# Shaping a minibinder for a molybdopterin synthase subunit

Target, the molybdopterin synthase sulfur carrier subunit from Actinomyces: MPPSPETASTAHAESLPETSSESPPETLSVTLRYFAAAAEAAGHPEERLDLPAGTTLAGLREQLAGRDLEMARVIPICSFLVNSVSTPADSLTPLAHGDAVDVLPPFAGG

Starting binder, 88 residues: SREQKRRAQNFVDFAKSKAEGYFEDIPEAQRAYDEIMRMGESGDFDFERIADLLQRMISELRRLGGDNKNQLATLERLREKFRRLANQ

Here is the predicted structure of the unmutated complex.
């Protein structure tokens, strides 16, 4: 299957992962939507991202903040609204495959 | 459904955590906010009504003007979430 680049549409890479696990999916896919200052920093209004299974919202935030200087400045002050397709009530937010993640600017005090 | 109620509760809790106190000087928006919070406390959600109340809050901020694009972005996104719930 495709390598883990940021693009969502390429489906024909054929390199094998170094370790193949049987059965459980090894990655999950989320859709990020950025609003206002977050969209300006990201450079686009949304993206699909493939992540290792088990990635948490905290891990996602660190990955996004590590992309460049603008994201490092903006991501720590954003709010993240996660919309799980199966169990949206879990506020401690392990990410699930198919999650929609809204990256919203600070609401007040900003 | 139970899943829809869980999503609605999460969205209302999010709105409370971010917007508490913000509307206290905007009476029409504060009344809409309070009605949404009462639904969160009771667990008896009317998704279409919440979306309408969010629209009132948005309209009040747009009419008043000023530097409120961050607030508008969040309220507009929440309104979309509740409109989707109402259509499920």
């Amino acid at each position: 299957m495709p390598p883990s680049p940021e693009t969502a549409s390429t489906a024909h890479a054929e390199s094998l992962p170094e370790t193949s696990s049987e059965s459980p999916p090894e990655t999950l896919s989320v859709t990020l939507r950025y609003f206002a200052a977050a969209a300006e920093a990201a450079g686009h209004p949304e993206e699909r991202l493939d992540l290792p299974a088990g990635t948490t919202l905290a891990g996602l935030r660190e990955q996004l903040a590590g992309r460049d200087l603008e994201m490092a400045r903006v991501i720590p002050i954003c709010s993240f609204l996660v919309n799980s397709v199966s169990t949206p009530a879990d506020s401690l937010t392990p990410l699930a495959h198919g999650d929609a993640v809204d990256v919203l600017p600070p609401f007040a005090g900003g | 459904s139970r899943e829809q109620k869980r999503r609605a509760q999460n969205f209302v809790d999010f709105a409370k955590s971010k917007a508490e106190g913000y509307f206290e000087d905007i009476p029409e928006a504060q009344r809409a906010y309070d009605e949404i919070m009462r639904m969160g406390e009771s667990g008896d959600f009317d998704f279409e009504r919440i979306a309408d109340l969010l629209q009132r809050m948005i309209s009040e901020l747009r009419r008043l003007g000023g530097d409120n694009k961050n607030q508008l972005a969040t309220l507009e996104r929440l309104r979309e979430k509740f409109r989707r719930l109402a259509n499920q």

The target site combines strand residues, including Arg33, Phe35, Ser79, Leu81, Asp102 and Leu104, with loops at Ser84–Ser86 and Pro105–Ala108 and the helical residues Ala37 and Glu40. The binder faces it mainly with helices 1 and 4.

All structures and binding outcomes here are computed, not measured. Each design is made from, and compared with, the current lead, meaning the best binder so far.

## Helix 1 and the residues around target Phe107

Problem: What is the binding outcome of p.Asn10Ile?

Solution: A large predicted reduction, so the starting binder remains the current lead. Neither asparagine nor isoleucine at this helix 1 position keeps a steady hold on the target, so the contacts do not explain the loss.

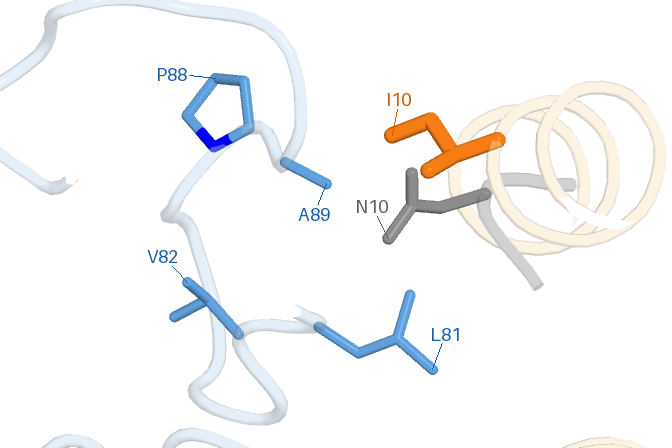
The p.Asn10Ile substitution, with the old side chain gray, the new one orange, and target Leu81, Val82, Pro88 and Ala89 blue. Throughout, dashed lines are the polar contacts of just the one model drawn; the discussion ignores those that don't recur across predictions.

Problem: Is p.Lys18Gln together with p.Ala19Met worth making?

Solution: Probably, yes. A gain in binding is predicted, and this design becomes the current lead. Both helix 1 positions rest against target Phe107 before and after. Gln18 keeps lysine's hydrogen bond to target Ser79 and adds one to the Phe107 backbone, while the longer Met19 may cover the ring more fully. Neither substitution can be credited alone.

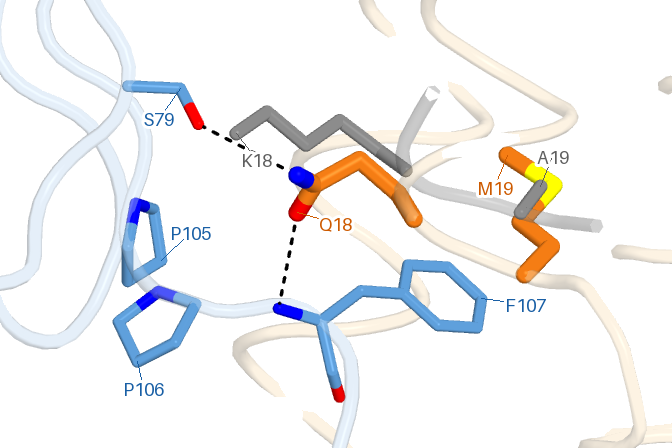
The p.Lys18Gln and p.Ala19Met substitutions with target Ser79, Pro105, Pro106 and Phe107.

Problem: With p.Gln71Tyr, would the binder hold the target more firmly?

Solution: No, far less firmly, by prediction, and Gln71 stays. This helix 4 glutamine lies against target Phe107 and hydrogen-bonds to its backbone. The tyrosine design has no reliable bound arrangement, perhaps because a rigid ring cannot reproduce the amide's bond.

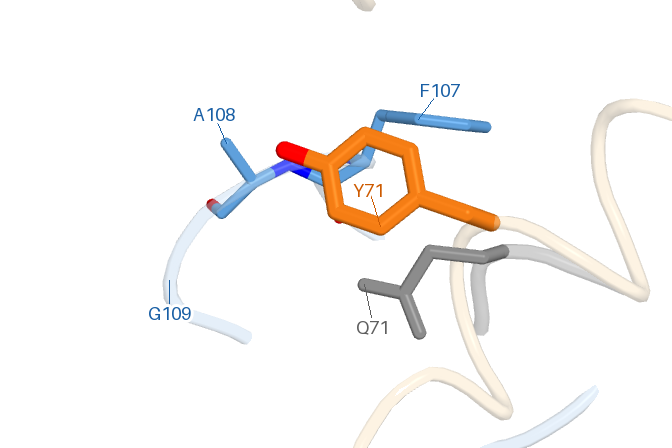
The p.Gln71Tyr design laid onto the current lead's pose, with target Phe107, Ala108 and Gly109.

## The target's strands and the binder's periphery

Problem: How does p.Arg77Asn affect affinity?

Solution: Predicted affinity increases, making this the current lead. On helix 4, Arg77 touches target Phe35 and forms a salt bridge with Asp102, but sits near the target's positive Arg33. Asn77 instead hydrogen-bonds to Asp102 and contacts target Leu104, so relief of charge repulsion may contribute. Binder Lys81 also trades its Asp102 salt bridge for a hydrogen bond to the target's Ser84 backbone.

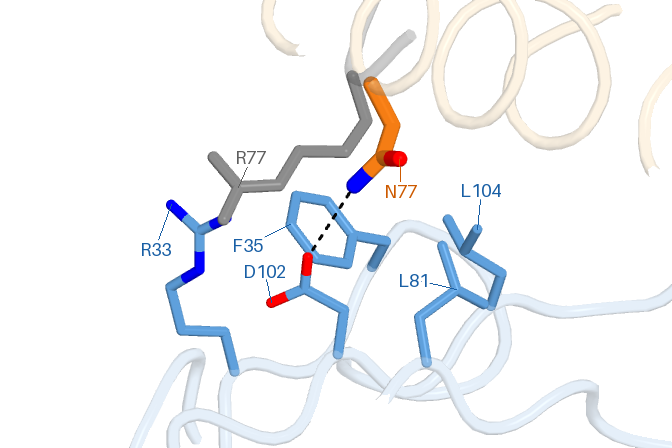
The p.Arg77Asn substitution with target Arg33, Phe35, Asp102 and Leu104.

Problem: Does p.Arg31Glu disrupt association with the target?

Solution: No, modelled association is essentially unaffected, and the substitution is not kept. Neither residue at this helix 2 position engages the target, which probably explains why reversing the charge matters little.

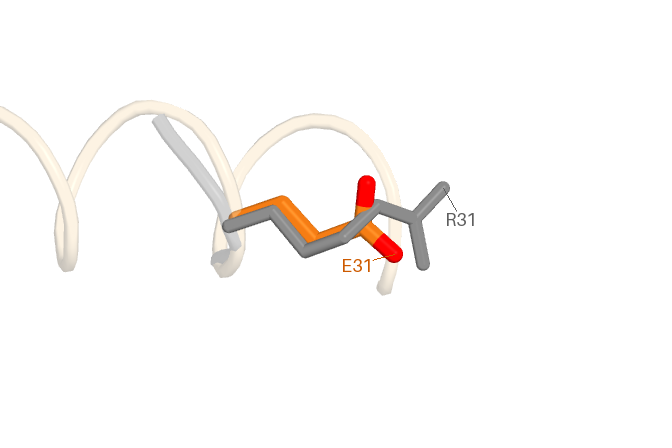
The p.Arg31Glu substitution, with no target residue near enough to draw.

Problem: Does p.Arg7Tyr improve binding, or is it a liability?

Solution: It is a large predicted liability, so Arg7 stays. This helix 1 arginine hydrogen-bonds to the backbone of target Asn83, whereas the tyrosine design cannot be placed with confidence. A long, flexible hydrogen-bond donor may suit this edge better than a ring.

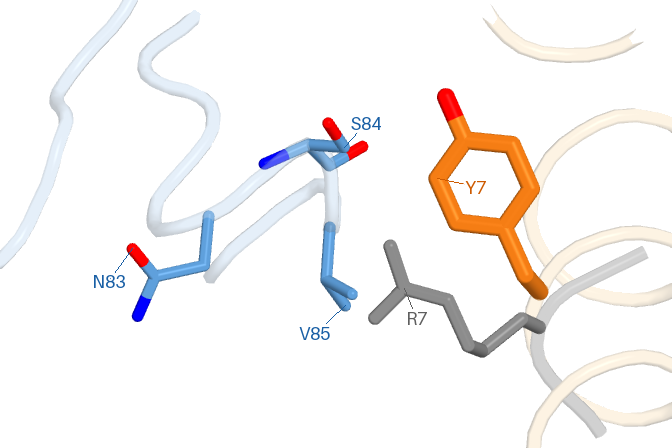
The p.Arg7Tyr design overlaid on the current lead's pose, with target Asn83, Ser84 and Val85.

## Along the target's Pro105–Phe107 loop

Problem: What happens to binding with p.Asn70Tyr plus p.Ala73Phe?

Solution: A large reduction is predicted, and neither is kept. On helix 4, Asn70 hydrogen-bonds to the target's Ala37 backbone and rests on Pro105, while Ala73 grazes target Phe35, Ala36 and Leu104. No dependable complex emerges with the two rings. Crowding is plausible, but either substitution could be responsible.

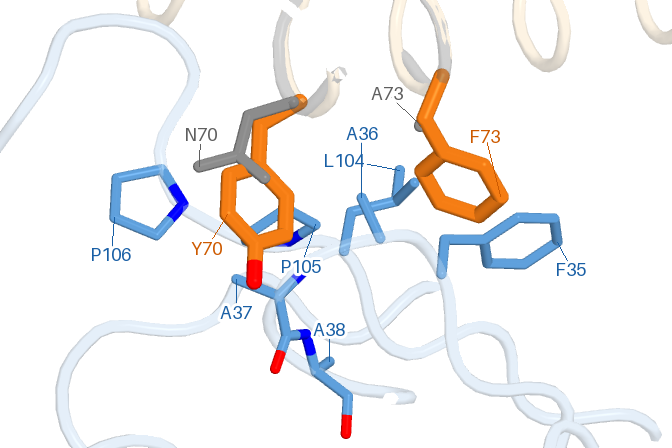
The p.Asn70Tyr and p.Ala73Phe design laid onto the current lead's pose, with target Phe35, Ala36, Ala37, Leu104 and Pro105.

Problem: Is pairing p.Met19Ile with p.Asn70Lys worthwhile?

Solution: Probably not. Binding is predicted to fall sharply, and the current lead stands. Met19 contacts target Phe107, and Asn70 contacts target Ala37 and Pro105, but the new design's placement is uncertain. Branched isoleucine may fit poorly, or lysine may miss the backbone bond; this pair cannot separate the two.

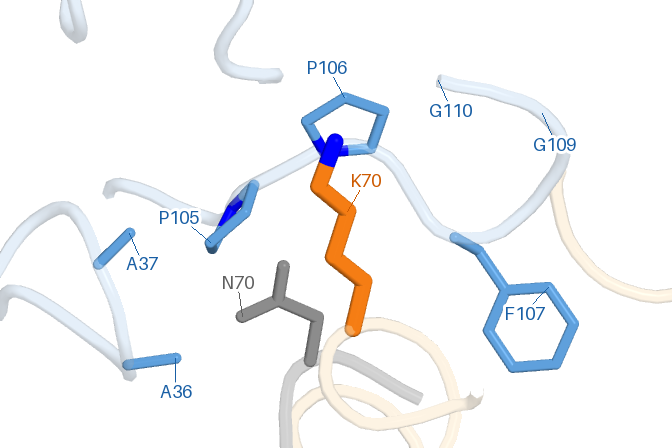
The p.Asn70Lys substitution with target Ala36, Ala37, Pro105 and Pro106.

Problem: Would a binder carrying p.Gln18Met and p.Glu80Gln grip the target more firmly?

Solution: No, less firmly in the prediction, so both are set aside. Met18 touches target Pro106 and Phe107 but lacks glutamine's hydrogen bond to the Phe107 backbone. On helix 4, Glu80 only brushes target Arg33, and Gln80 makes no lasting contact.

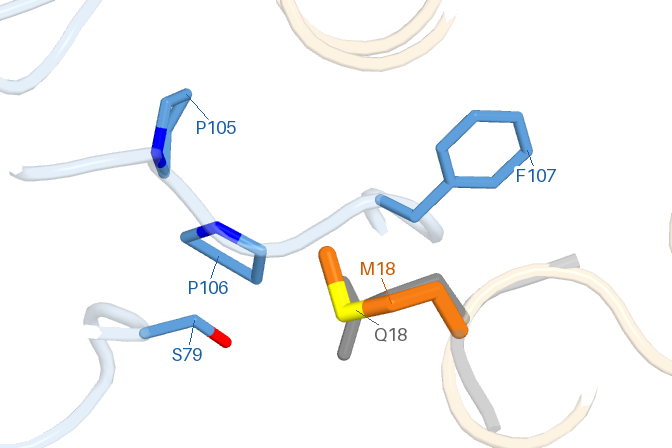
The p.Gln18Met substitution with target Ser79, Pro106 and Phe107.

Problem: What effect does p.Glu80Gln alone have on affinity?

Solution: No discernible effect is predicted, and Glu80 stays. Losing its faint contact with target Arg33 appears to cost little. This points to p.Gln18Met as the likely cause of the preceding design's decline.

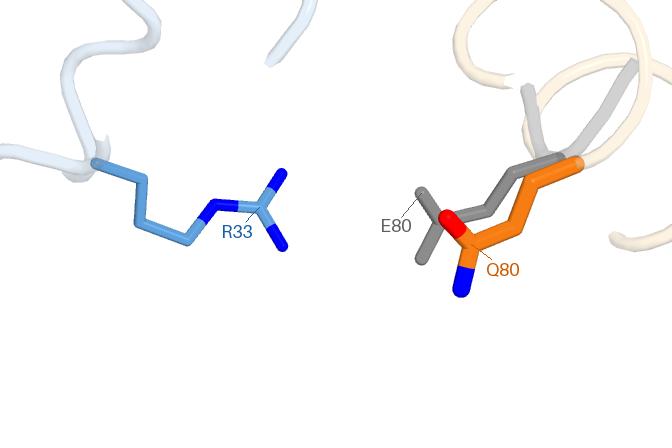
The p.Glu80Gln substitution with target Arg33.

Problem: Does p.Asn70Leu disrupt the binder's association with the target?

Solution: Yes, predicted association is severely disrupted, and Asn70 is retained. Leucine touches target Pro105 and Gly109, but its side chain cannot hydrogen-bond to the Ala37 backbone. The binder shifts: its Asn10 and Phe14 lose contacts with target Ser86, and its Lys69 loses a salt bridge to target Glu40, although its Lys81 regains one to Asp102. Since leucine and asparagine are similar in size, the amide probably helps set the binder's position.

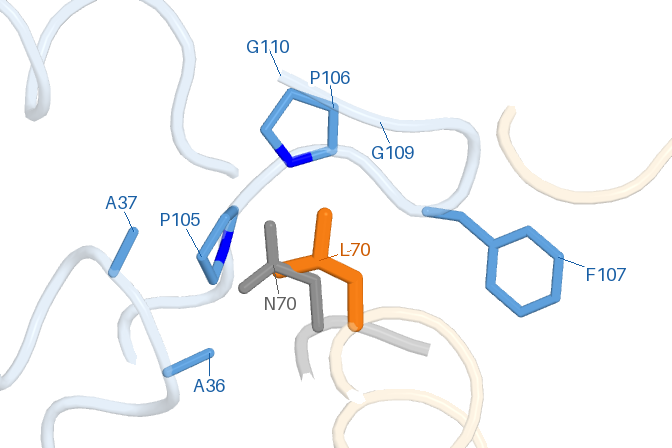
The p.Asn70Leu substitution with target Ala37, Pro105 and Gly109.

Problem: Is p.Gln18Leu an improvement or a liability?

Solution: It is a major liability for predicted binding, so Gln18 stays. Glutamine both touches target Phe107 and bonds to its backbone, while the leucine design yields no trustworthy pose. Together with the methionine result, this suggests that nonpolar contact alone serves this position poorly.

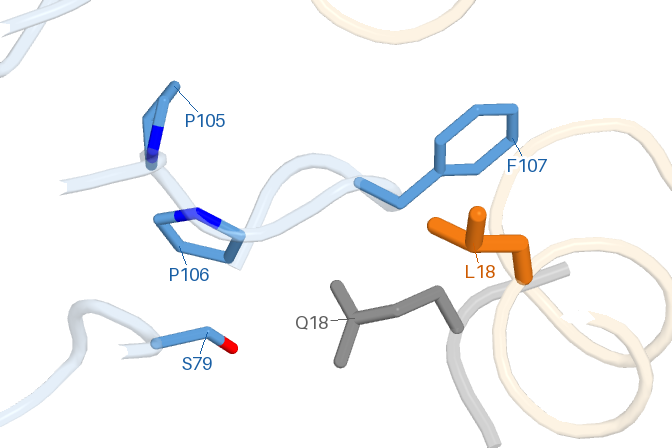
The p.Gln18Leu design overlaid on the current lead's pose, with target Ser79, Pro106 and Phe107.

## The patch around target Leu81

Problem: What is the binding outcome of p.Phe14Val?

Solution: A large computed reduction, and Phe14 remains. Its ring extends from helix 1 across target Ser79, Leu81, Ser86 and Leu104. The valine design cannot be positioned reliably, and the short side chain probably fails to span this patch.

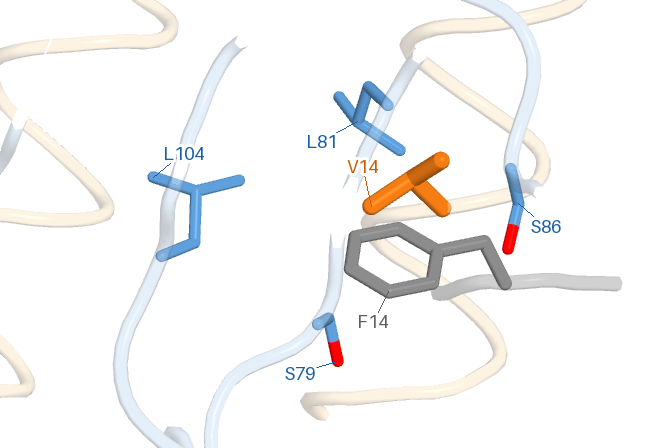
The p.Phe14Val substitution with target Ser79, Leu81, Ser86 and Leu104.

Problem: Is p.Phe11Leu worth making?

Solution: Probably, yes. Binding is predicted to improve, and this design becomes the current lead. On helix 1, Phe11 rests against target Ser84, whereas Leu11 only skims target Leu81 and Ser84. Binder Lys81 exchanges its Ser84 backbone bond for a salt bridge with target Asp102, while also approaching Arg33. Less bulk may let the surfaces settle together better.

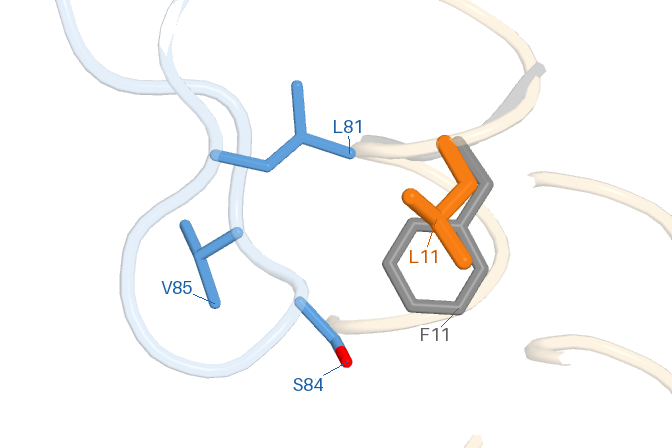
The p.Phe11Leu substitution with target Leu81, Ser84 and Val85.

## The target loops bearing Phe107 and Ser84

Problem: Would p.Gln71Phe give the binder a firmer hold?

Solution: No, a weaker hold is expected, and Gln71 stays. Phenylalanine contacts target Phe107 and Ala108 but gives up the hydrogen bond to the Phe107 backbone. As with tyrosine, a ring seems a poor replacement for this amide.

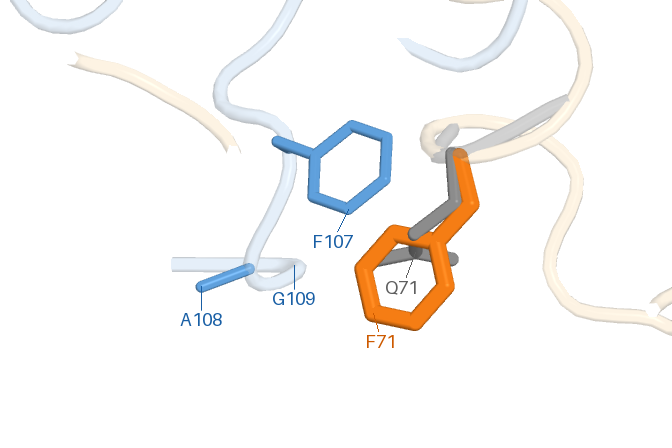
The p.Gln71Phe substitution with target Phe107, Ala108 and Gly109.

Problem: How does affinity respond to p.Leu11Tyr?

Solution: Computed affinity decreases, so Leu11 is kept. Tyrosine presses against target Ser84, much as phenylalanine does, where leucine makes only glancing contact. Both rings fare worse than leucine, suggesting that aromatic bulk is unhelpful here.

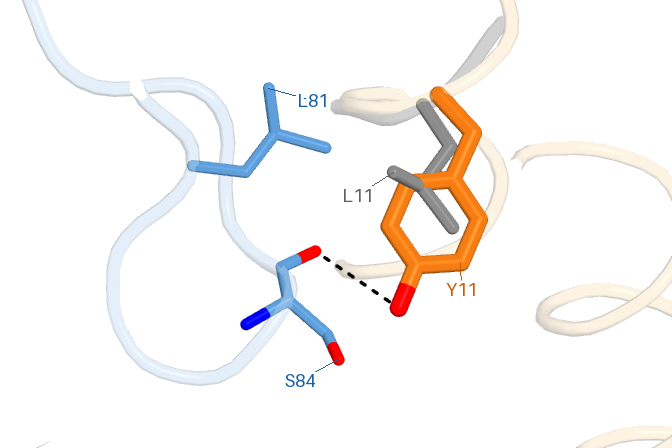
The p.Leu11Tyr substitution with target Leu81 and Ser84.

Problem: Do p.Asn10Leu and p.Met19Trp together disrupt association?

Solution: Yes, modelled association weakens, and neither is carried forward. In the current lead, Asn10 touches target Val85 and Ser86 and hydrogen-bonds to the Ser86 backbone; Leu10 keeps only the Val85 contact. Trp19 still meets target Phe107, but binder Gln18 loses its bond to that residue's backbone. Either substitution could account for the decline.

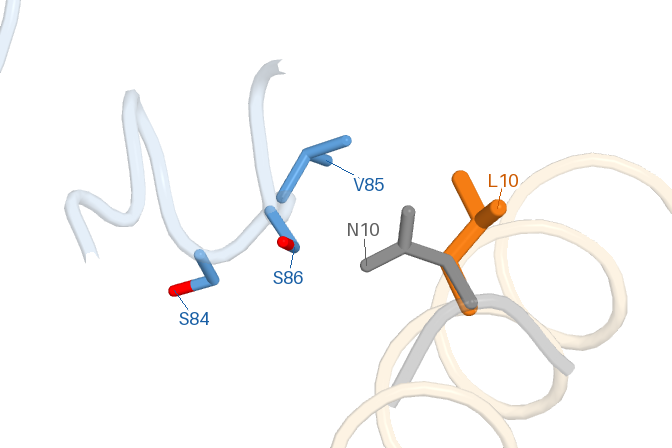
The p.Asn10Leu substitution with target Ser84, Val85 and Ser86.

Problem: Does p.Leu75Met help binding or hinder it?

Solution: Neither. It is predicted to be neutral, and Leu75 stays. Both side chains reach target Phe107 from helix 4, suggesting some freedom in nonpolar shape. Binder Gln18 loses its Phe107 backbone bond here too, so that loss need not always carry a net cost.

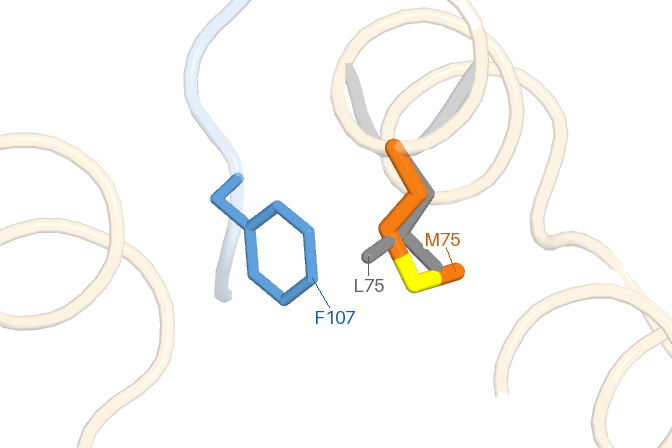
The p.Leu75Met substitution with target Phe107.

## The whole interface

The best design carries p.Phe11Leu, p.Lys18Gln, p.Ala19Met and p.Arg77Asn. It is predicted to bind far better than the starting binder, with a confidently modelled interface.

Its sequence: SREQKRRAQNLVDFAKSQMEGYFEDIPEAQRAYDEIMRMGESGDFDFERIADLLQRMISELRRLGGDNKNQLATLENLREKFRRLANQ

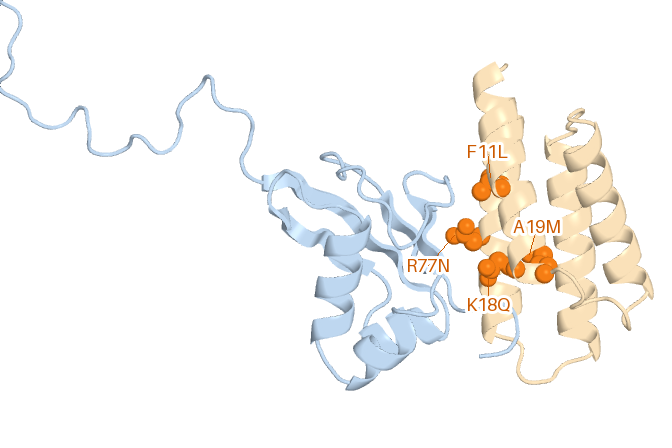
The whole complex, with the target pale blue, the binder pale orange and the side chains that differ from the start as orange spheres.

The predictions favor a binder that surrounds target Phe107, here with Gln18, Met19, Tyr22, Phe23, Gln71, Thr74 and Leu75, and lays a broad side chain, Phe14, across target Leu81 and Leu104. They also favor amides that reach the target's backbone: asparagine at binder positions 10 and 70, and glutamine at 18 and 71. Arginine is preferred to tyrosine at position 7, leucine to either ring at 11, and neutral asparagine to arginine at 77, near target Arg33 and Asp102.

Binder positions 31, 75 and 80 tolerate the substitutions tried. The predictions argue against shrinking Phe14, restoring aromatic bulk at position 11, or trading the backbone-binding amides for nonpolar or aromatic side chains, even ones that still touch the target.